Biochemist: The target is the Fe(2+)-requiring acireductone dioxygenase of Rhizopus: MRAYVYDTETKEDQRAPHDTGLEKSEADLAEFGVLYWKVKGDGLDRTEEIARKRGYNHRQTIELSPDAFGSVYEHKLQEFFTEQDMEGEEARYILDGSGYFDVRDHDDTWIRIALSQGDLLILPSGIHYRSTTDEKDFVKAMRLNTI

The starting design is an 88-residue minibinder: QDFFIIKDIVDLSAENIREEILRIFDRDPDLVPFDPELQQILQQVLSAPLNREQYIDLYFRARIVIQRVRVERRRRRRRRRRRRRRQQ

Structure prediction before any mutation:
């Protein structure tokens, strides 16, 4: 996992890196409530343990790709990349592929988190975020939350 | 909002997509008078018949613009509340 300040000056596609080189550590992410784990081996066991401790009772598998969305894939990319706020605490586990998850820090700066298979994020309630595939146009993730 | 579990708009007729767009505006009528892009989208939908691809584009544009307006209003309200608390 890499996290860095998002480059707002480039005019490139949302799926480009937008990499300023201004790195953010796991400790930096935790300062505004974003927690991270690299899950090795059977990632479902670790994910189950975290879900149990945090009271998550809902799971949804999500794929963002041309195969999943066909002719509206580009529309869905734009829709996922539209800023939202998190209603309740939520975990995202990357099952396959790769993508970007952008979050605003306490100063409303966009921080880009580059994720791939085995990465687990926990996002706090109320955080502002947006998401996208990278230039490989494929990510599969599990959402875990409480409903 | 859970954008991953939505009705598959590509399986609808042009007429049904048009109706879905109008339902978007009916759900958030208080935003339209204050946003020129929402007004433009609504005008396009009401003015003349469009093809399916045009309605699909307007559908997603409407959803995106409404979400941007909502989120920006919430951000502005929080910034104003922080400034008022610091002044007190």
């Amino acid at each position: 996992m890499r996290a860095y300040v998002y480059d707002t000056e480039t005019k490139e596609d949302q799926r480009a890196p937008h990499d300023t080189g201004l790195e953010k550590s796991e400790a930096d992410l935790a300062e505004f409530g974003v927690l991270y784990w690299k899950v090795k081996g059977d990632g479902l066991d670790r994910t189950e343990e975290i879900a149990r401790k945090r009271g998550y009772n809902h799971r949804q598998t999500i794929e963002l790709s041309p195969d999943a969305f066909g002719s509206v894939y580009e529309h869905k990319l734009q829709e996922f990349f539209t800023e939202q706020d998190m209603e309740g605490e939520e975990a995202r586990y990357i099952l396959d592929g790769s993508g970007y998850f952008d979050v605003r820090d306490h100063d409303d700066t966009w921080i880009r988190i580059a994720l791939s298979q085995g990465d687990l994020l926990i996002l706090p309630s109320g955080i502002h975020y947006r998401s996208t595939t990278d230039e490989k146009d494929f990510v599969k993730a599990m959402r875990l939350n409480t409903i | 909002q859970d954008f991953f579990i939505i009705k598959d708009i590509v399986d609808l007729s042009a007429e049904n997509i048009r109706e879905e767009i109008l339902r978007i505006f009916d759900r958030d009528p208080d935003l339209v008078p204050f946003d020129p892009e929402l007004q433009q989208i609504l005008q396009q939908v009401l003015s003349a018949p469009l093809n399916r691809e045009q309605y699909i584009d307007l559908y997603f544009r409407a959803r995106i613009v409404i979400q941007r307006v909502r989120v920006e209003r919430r951000r502005r309200r929080r910034r104003r509340r922080r400034r008022r608390r610091r002044q007190q």

Where do they meet?

Structural biologist: The binder's fourth helix runs from a target surface around Val72, His75 and Glu79, past Thr82 through Asp85, to Asp108 and His128. Much of that path is acidic, and binder arginines form salt bridges along it. The binder's N-terminal loop lies against target Val72, Lys76 and Phe80. All structures here are computed, so every effect on binding is a prediction, not a measurement.

Biochemist: What does Val10Ser do in that binder loop?

Structural biologist: Val10 rests against target Val72. The variant is predicted to bind about as well as the start, which remains the running best. Serine only grazes Val72, suggesting that this small hydrophobic contact contributes little.

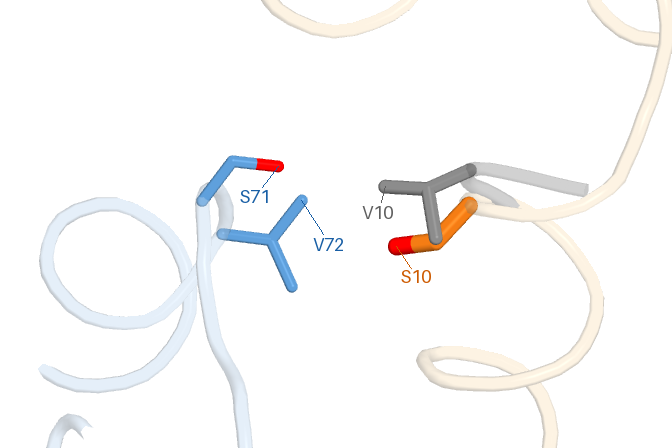
Val10Ser with target Ser71 and Val72, showing the old side chain in gray, the new in orange and target residues in blue. Here and below, any dashes link polar atoms that lie close in one sampled model; the text goes by what most predictions agree on, which may be fewer bonds.

Biochemist: And Phe4Trp, in the same loop?

Structural biologist: Phe4 only brushes target Gln60. This variant is expected to be a stronger binder and becomes the running best. Trp4 makes a backbone hydrogen bond with Gln60 and nestles among target Gln60, Ile62, Phe80, Arg92 and Arg143. Binder Phe3 also gains target Thr82, while Ile6 leaves target Lys76. The larger indole probably covers a surface that phenylalanine hardly reaches.

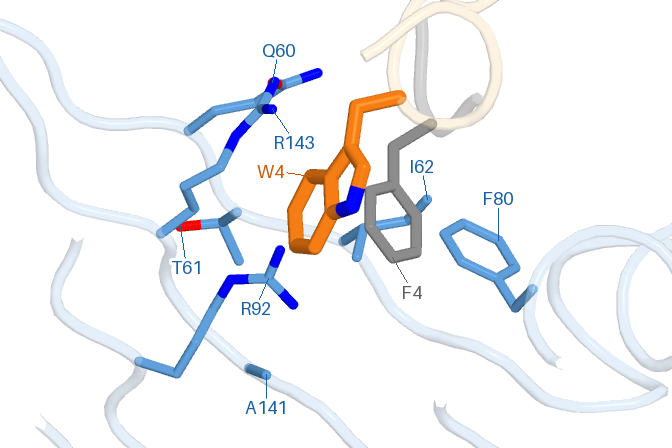
Phe4Trp with target Gln60, Thr61, Ile62, Phe80, Arg92, Ala141 and Arg143.

Biochemist: What about Ile64Phe, on the fourth helix?

Structural biologist: Ile64 sits against target Gln78, Glu79 and Thr82. The variant is predicted to bind far worse than the running best, so isoleucine stays. No reliable placement of the binder emerges, leaving no contacts to interpret. A rigid aromatic ring may simply fit this spot poorly.

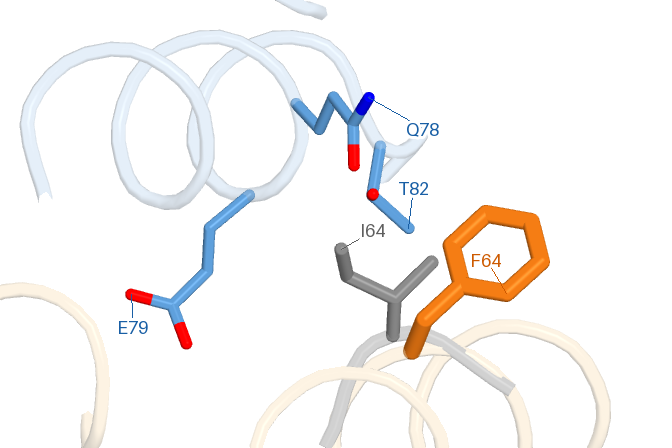
Ile64Phe with target Gln78, Glu79 and Thr82.

Biochemist: Next door, how does Arg63Leu fare?

Structural biologist: Arg63 forms a salt bridge with target Glu79, though it also lies near the target's positive Lys76. With leucine, the design is expected to be a far weaker binder, and the edit is dropped. Leu63 scarcely reaches Glu79, and binder Phe60 loses that residue too. Depriving the carboxylate of a polar partner is a likely cost.

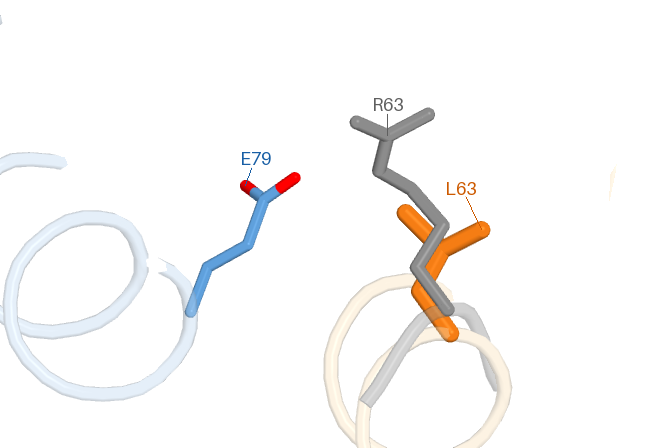
Arg63Leu with target Glu79.

Biochemist: And Gln67His, a turn further along?

Structural biologist: Gln67 contacts target Thr82 and Gln84. Predicted binding is essentially unchanged, so glutamine stays. Histidine keeps only Gln84, while binder Trp4 gains target Met142 and binder Arg78 pairs with target Asp85. Those changes may offset one another.

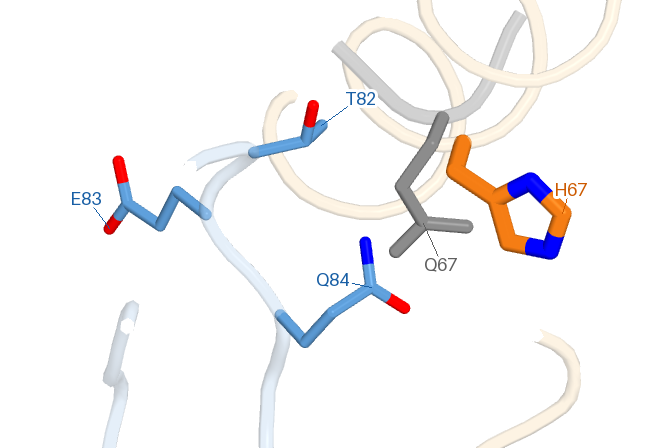
Gln67His with target Thr82, Glu83 and Gln84.

Biochemist: What happens with Arg63Ser?

Structural biologist: This again removes the arginine paired with target Glu79. The variant is predicted to bind about as well as the running best, which keeps Arg63. Serine hydrogen-bonds to Glu79, as leucine cannot. That suggests a polar bond to the carboxylate matters more than a positive charge.

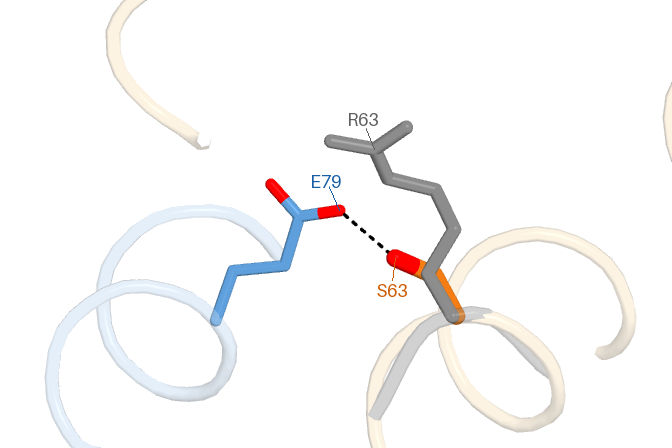
Arg63Ser with target Glu79.

Biochemist: How about Ile64Arg?

Structural biologist: Here a long, charged side chain replaces the isoleucine against target Gln78, Glu79 and Thr82. The variant is predicted to bind worse and is set aside. Arg64 hydrogen-bonds to Gln78 and still meets Glu79, but loses Thr82. Binder Phe3 also loses its contacts with target Lys76, Glu79 and Thr82. Isoleucine's compact shape may help helix and loop settle together.

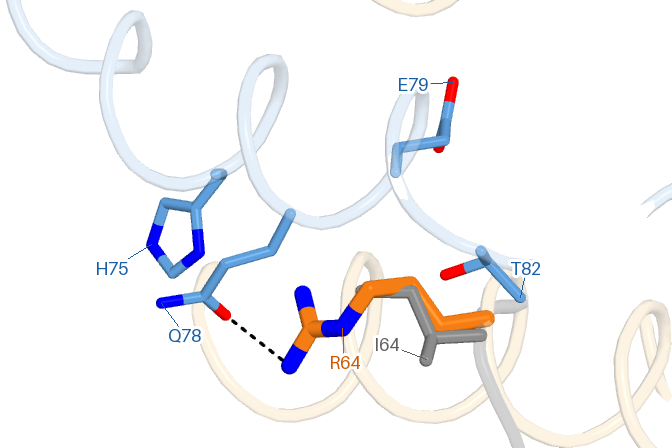
Ile64Arg with target His75, Gln78, Glu79 and Thr82.

Biochemist: What does Val71Ile do, further down the helix?

Structural biologist: Val71 touches target Glu83. The variant is predicted to bind better, making it the running best. Ile71 extends to target Gln84, Asp85 and His128 as well, and binder Gln67 gains a hydrogen bond to the Glu83 backbone. The helix may sit more favorably, though the wider contact need not be the cause.

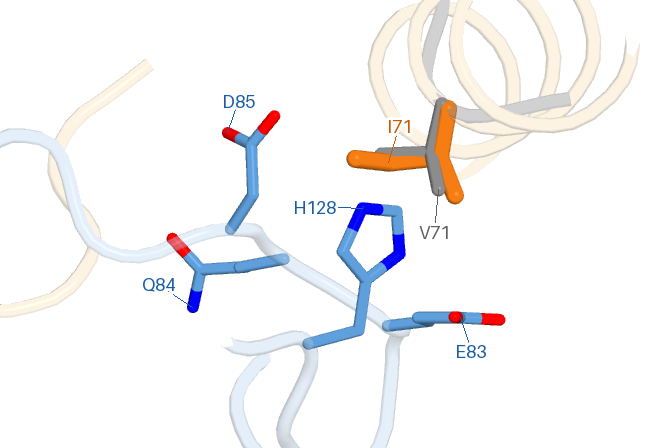
Val71Ile with target Glu83, Gln84, Asp85 and His128.

Biochemist: And Ile71Ala at that same position?

Structural biologist: Ile71 spans target Glu83, Gln84, Asp85 and His128. Alanine leaves predicted binding about level, and isoleucine is retained. Ala71 touches only Glu83, so contact area here does not explain the outcomes. Shifts elsewhere might compensate, including a new salt bridge from binder Arg75 to Glu83.

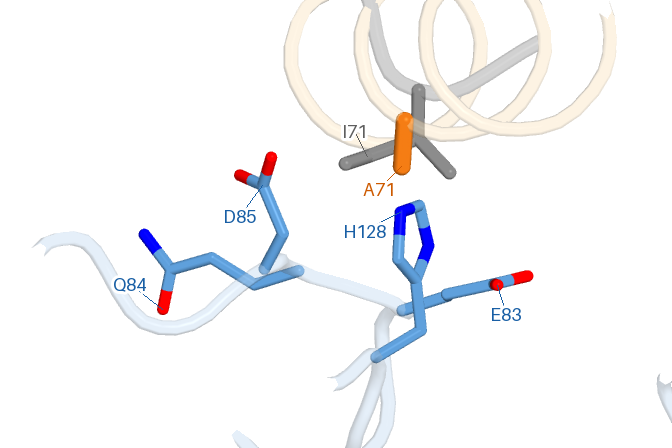
Ile71Ala with target Glu83, Gln84, Asp85 and His128.

Biochemist: Back in the loop, what about Phe3Met?

Structural biologist: Phe3 lies against target Glu79, Phe80, Thr82 and Gln84, with a backbone hydrogen bond to Lys76. The variant is expected to be a comparable binder, so the running best stands. Methionine preserves all of these except Thr82, suggesting that the aromatic ring is dispensable.

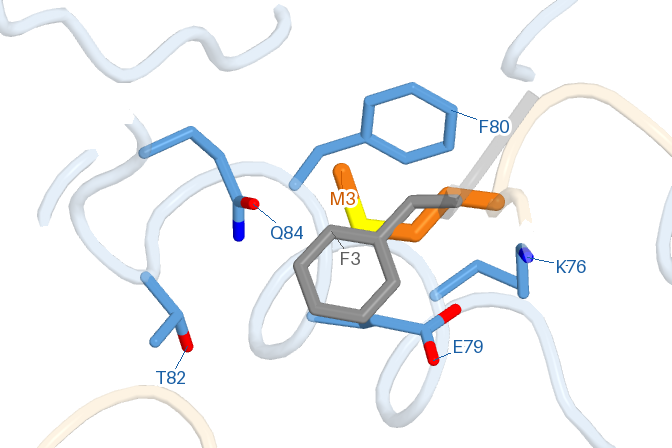
Phe3Met with target Lys76, Glu79, Phe80, Thr82 and Gln84.

Biochemist: How does Phe3Met/Phe60Arg/Ile64Ala fare?

Structural biologist: All three original residues touch target Glu79. Beyond Phe3's loop contacts, Phe60 covers target Val72, His75 and Lys76, and Ile64 meets target Gln78 and Thr82. The combination is expected to be a much weaker binder and is discarded. Its position on the target is too uncertain to describe. Since Phe3Met alone is tolerated, lost hydrophobic contact along the helix is plausible, but no single edit can be blamed.

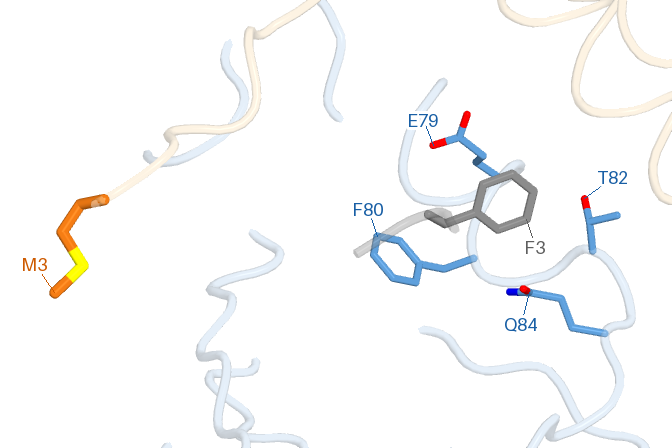
Phe3Met with target Glu79, Phe80, Thr82 and Gln84, the variant superimposed on the earlier design's pose.

Biochemist: And Phe3Met/Arg63Met/Ile71Met?

Structural biologist: Phe3 lies by target Glu79 and Phe80, Arg63 pairs with Glu79, and Ile71 covers target Glu83 through Asp85 and His128. This variant is predicted to bind worse, and none of its edits carries forward. Met3 keeps Glu79 and Phe80, Met63 has no lasting target contact, and Met71 loses His128. The missing polar bond at 63 would fit the leucine result, although these edits cannot be separated.

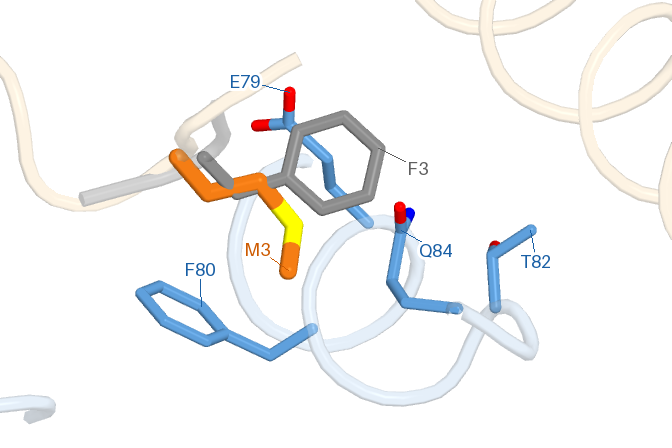
Phe3Met with target Glu79, Phe80, Thr82 and Gln84.

Biochemist: What does Arg63His do on its own?

Structural biologist: Arg63 both leans on target Glu79 and pairs with its charge. A weaker binder is expected, so arginine remains. Histidine hardly meets Glu79, and the backbone hydrogen bonds of binder Phe3 and Trp4 to the target disappear. Polarity alone seems insufficient unless the side chain's geometry lets it bond to the carboxylate.

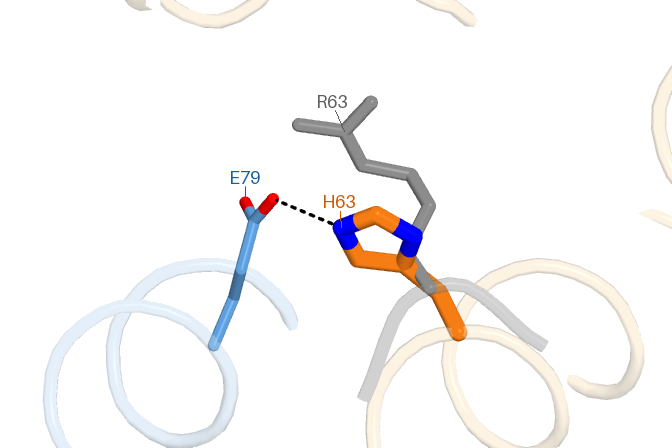
Arg63His with target Glu79.

Biochemist: What about Gln1Leu/Phe3Pro/Arg74Lys?

Structural biologist: Gln1 just skims target Gln84, Phe3 meets target Lys76, Glu79, Phe80, Thr82 and Gln84, and Arg74 on the helix pairs with target Asp85. The variant is predicted to bind better, and all three edits enter the running best. Leu1 now lies against Glu79 and Thr82. Pro3 keeps Glu79, Phe80 and the backbone bond to Lys76, while Lys74 preserves the salt bridge. Binder Asp57 gains a hydrogen bond to target His75. Leucine may add nonpolar contact while proline stiffens the loop, but the credit belongs to the set.

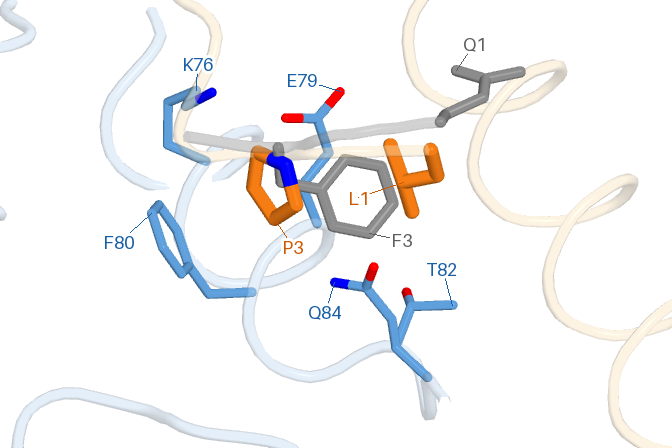
Gln1Leu/Phe3Pro with target Lys76, Glu79, Phe80, Thr82 and Gln84.

Biochemist: How does Ile71His compare?

Structural biologist: Ile71 still rests against target Glu83, Gln84, Asp85 and His128. The variant is expected to be a weaker binder and is not kept. Histidine hydrogen-bonds to Glu83, Asp85 and His128, but binder Leu1 loses its contacts and binder Arg75 loses its salt bridge with target Asp108. Accommodating the ring may disturb the wider interface more than the new bonds repay.

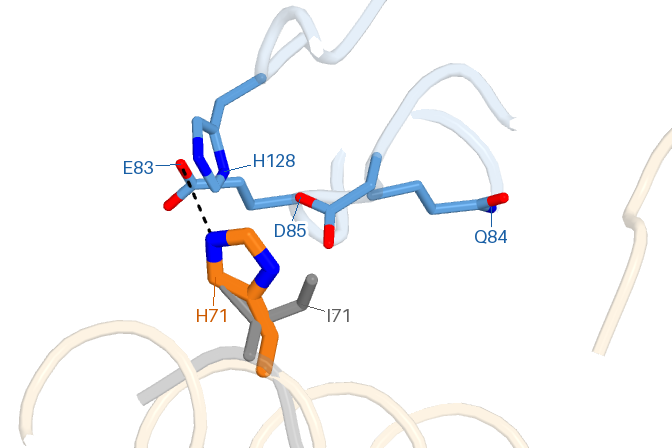
Ile71His with target Glu83, Gln84, Asp85 and His128.

Biochemist: And Val10Gln, in the loop?

Structural biologist: Val10 now makes only glancing contact with target Ser71 and Val72. Predicted binding is about the same, so valine stays. Glutamine hydrogen-bonds to Ser71 and rests against Val72. As with serine, the position seems to matter little, perhaps because a hydrogen bond here merely replaces one with water.

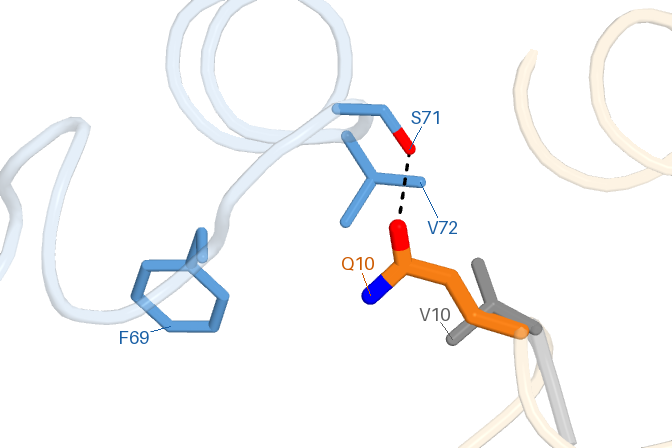
Val10Gln with target Phe69, Ser71 and Val72.

Biochemist: What happens with Ile6Thr?

Structural biologist: Ile6, also in the loop, touches target Phe69. The variant is expected to bind similarly, leaving the running best unchanged. Threonine hydrogen-bonds to target Lys76 instead, while binder Leu1 loses its contacts and binder Arg82 loses its bond to the backbone of target His106. The gain and losses may roughly cancel.

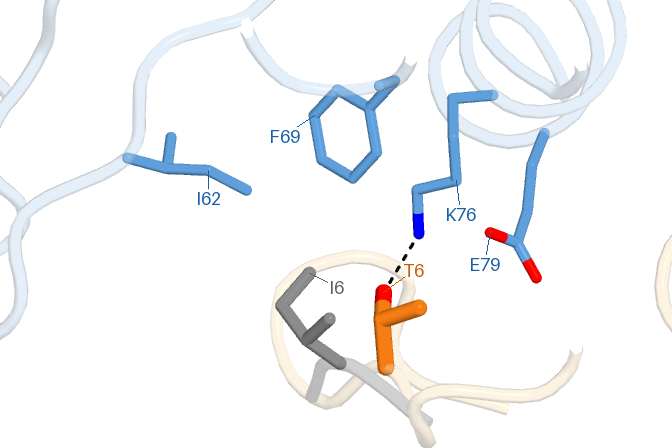
Ile6Thr with target Ile62, Phe69, Lys76 and Glu79.

Biochemist: Which design comes out best overall?

Structural biologist: The one carrying Gln1Leu/Phe3Pro/Phe4Trp/Val71Ile/Arg74Lys. It is predicted to bind far better than the start, with a confidently modeled interface. Its sequence is: LDPWIIKDIVDLSAENIREEILRIFDRDPDLVPFDPELQQILQQVLSAPLNREQYIDLYFRARIVIQRVRIERKRRRRRRRRRRRRQQ

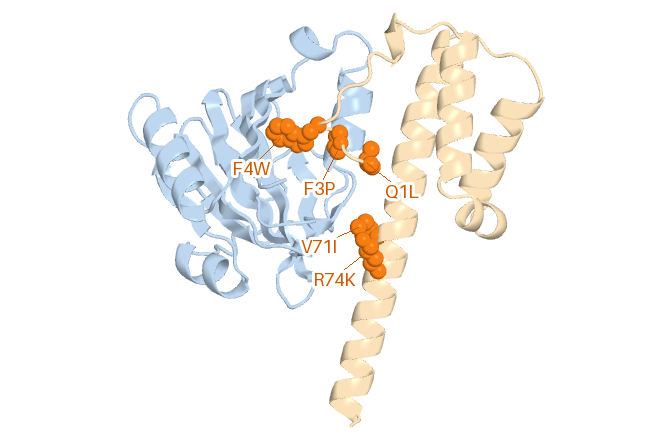
The final complex, with the target pale blue, the binder pale orange and side chains that differ from the start as orange spheres.

Biochemist: So what does this target want from a binder?

Structural biologist: In the binder's loop, the predictions favor tryptophan at 4, set among target Gln60, Ile62, Phe80, Arg92 and Arg143. Leu1 and Pro3 are favored as a group with Lys74, while positions 6 and 10 tolerate the polar residues tried.

On the helix, they favor a side chain at 63 that bonds to target Glu79, as arginine or serine does, and a compact hydrophobic isoleucine at 64. Phe60 sits alongside, though its contribution is never isolated. At 71, isoleucine is preferred to valine and histidine, yet alanine does about as well. Further along, binder Lys74 pairs with target Asp85, and binder Arg75 and Arg78 with target Asp108.

The predictions argue against leucine or histidine at 63, phenylalanine or arginine at 64, and counting on new hydrogen bonds that come at the expense of contacts elsewhere.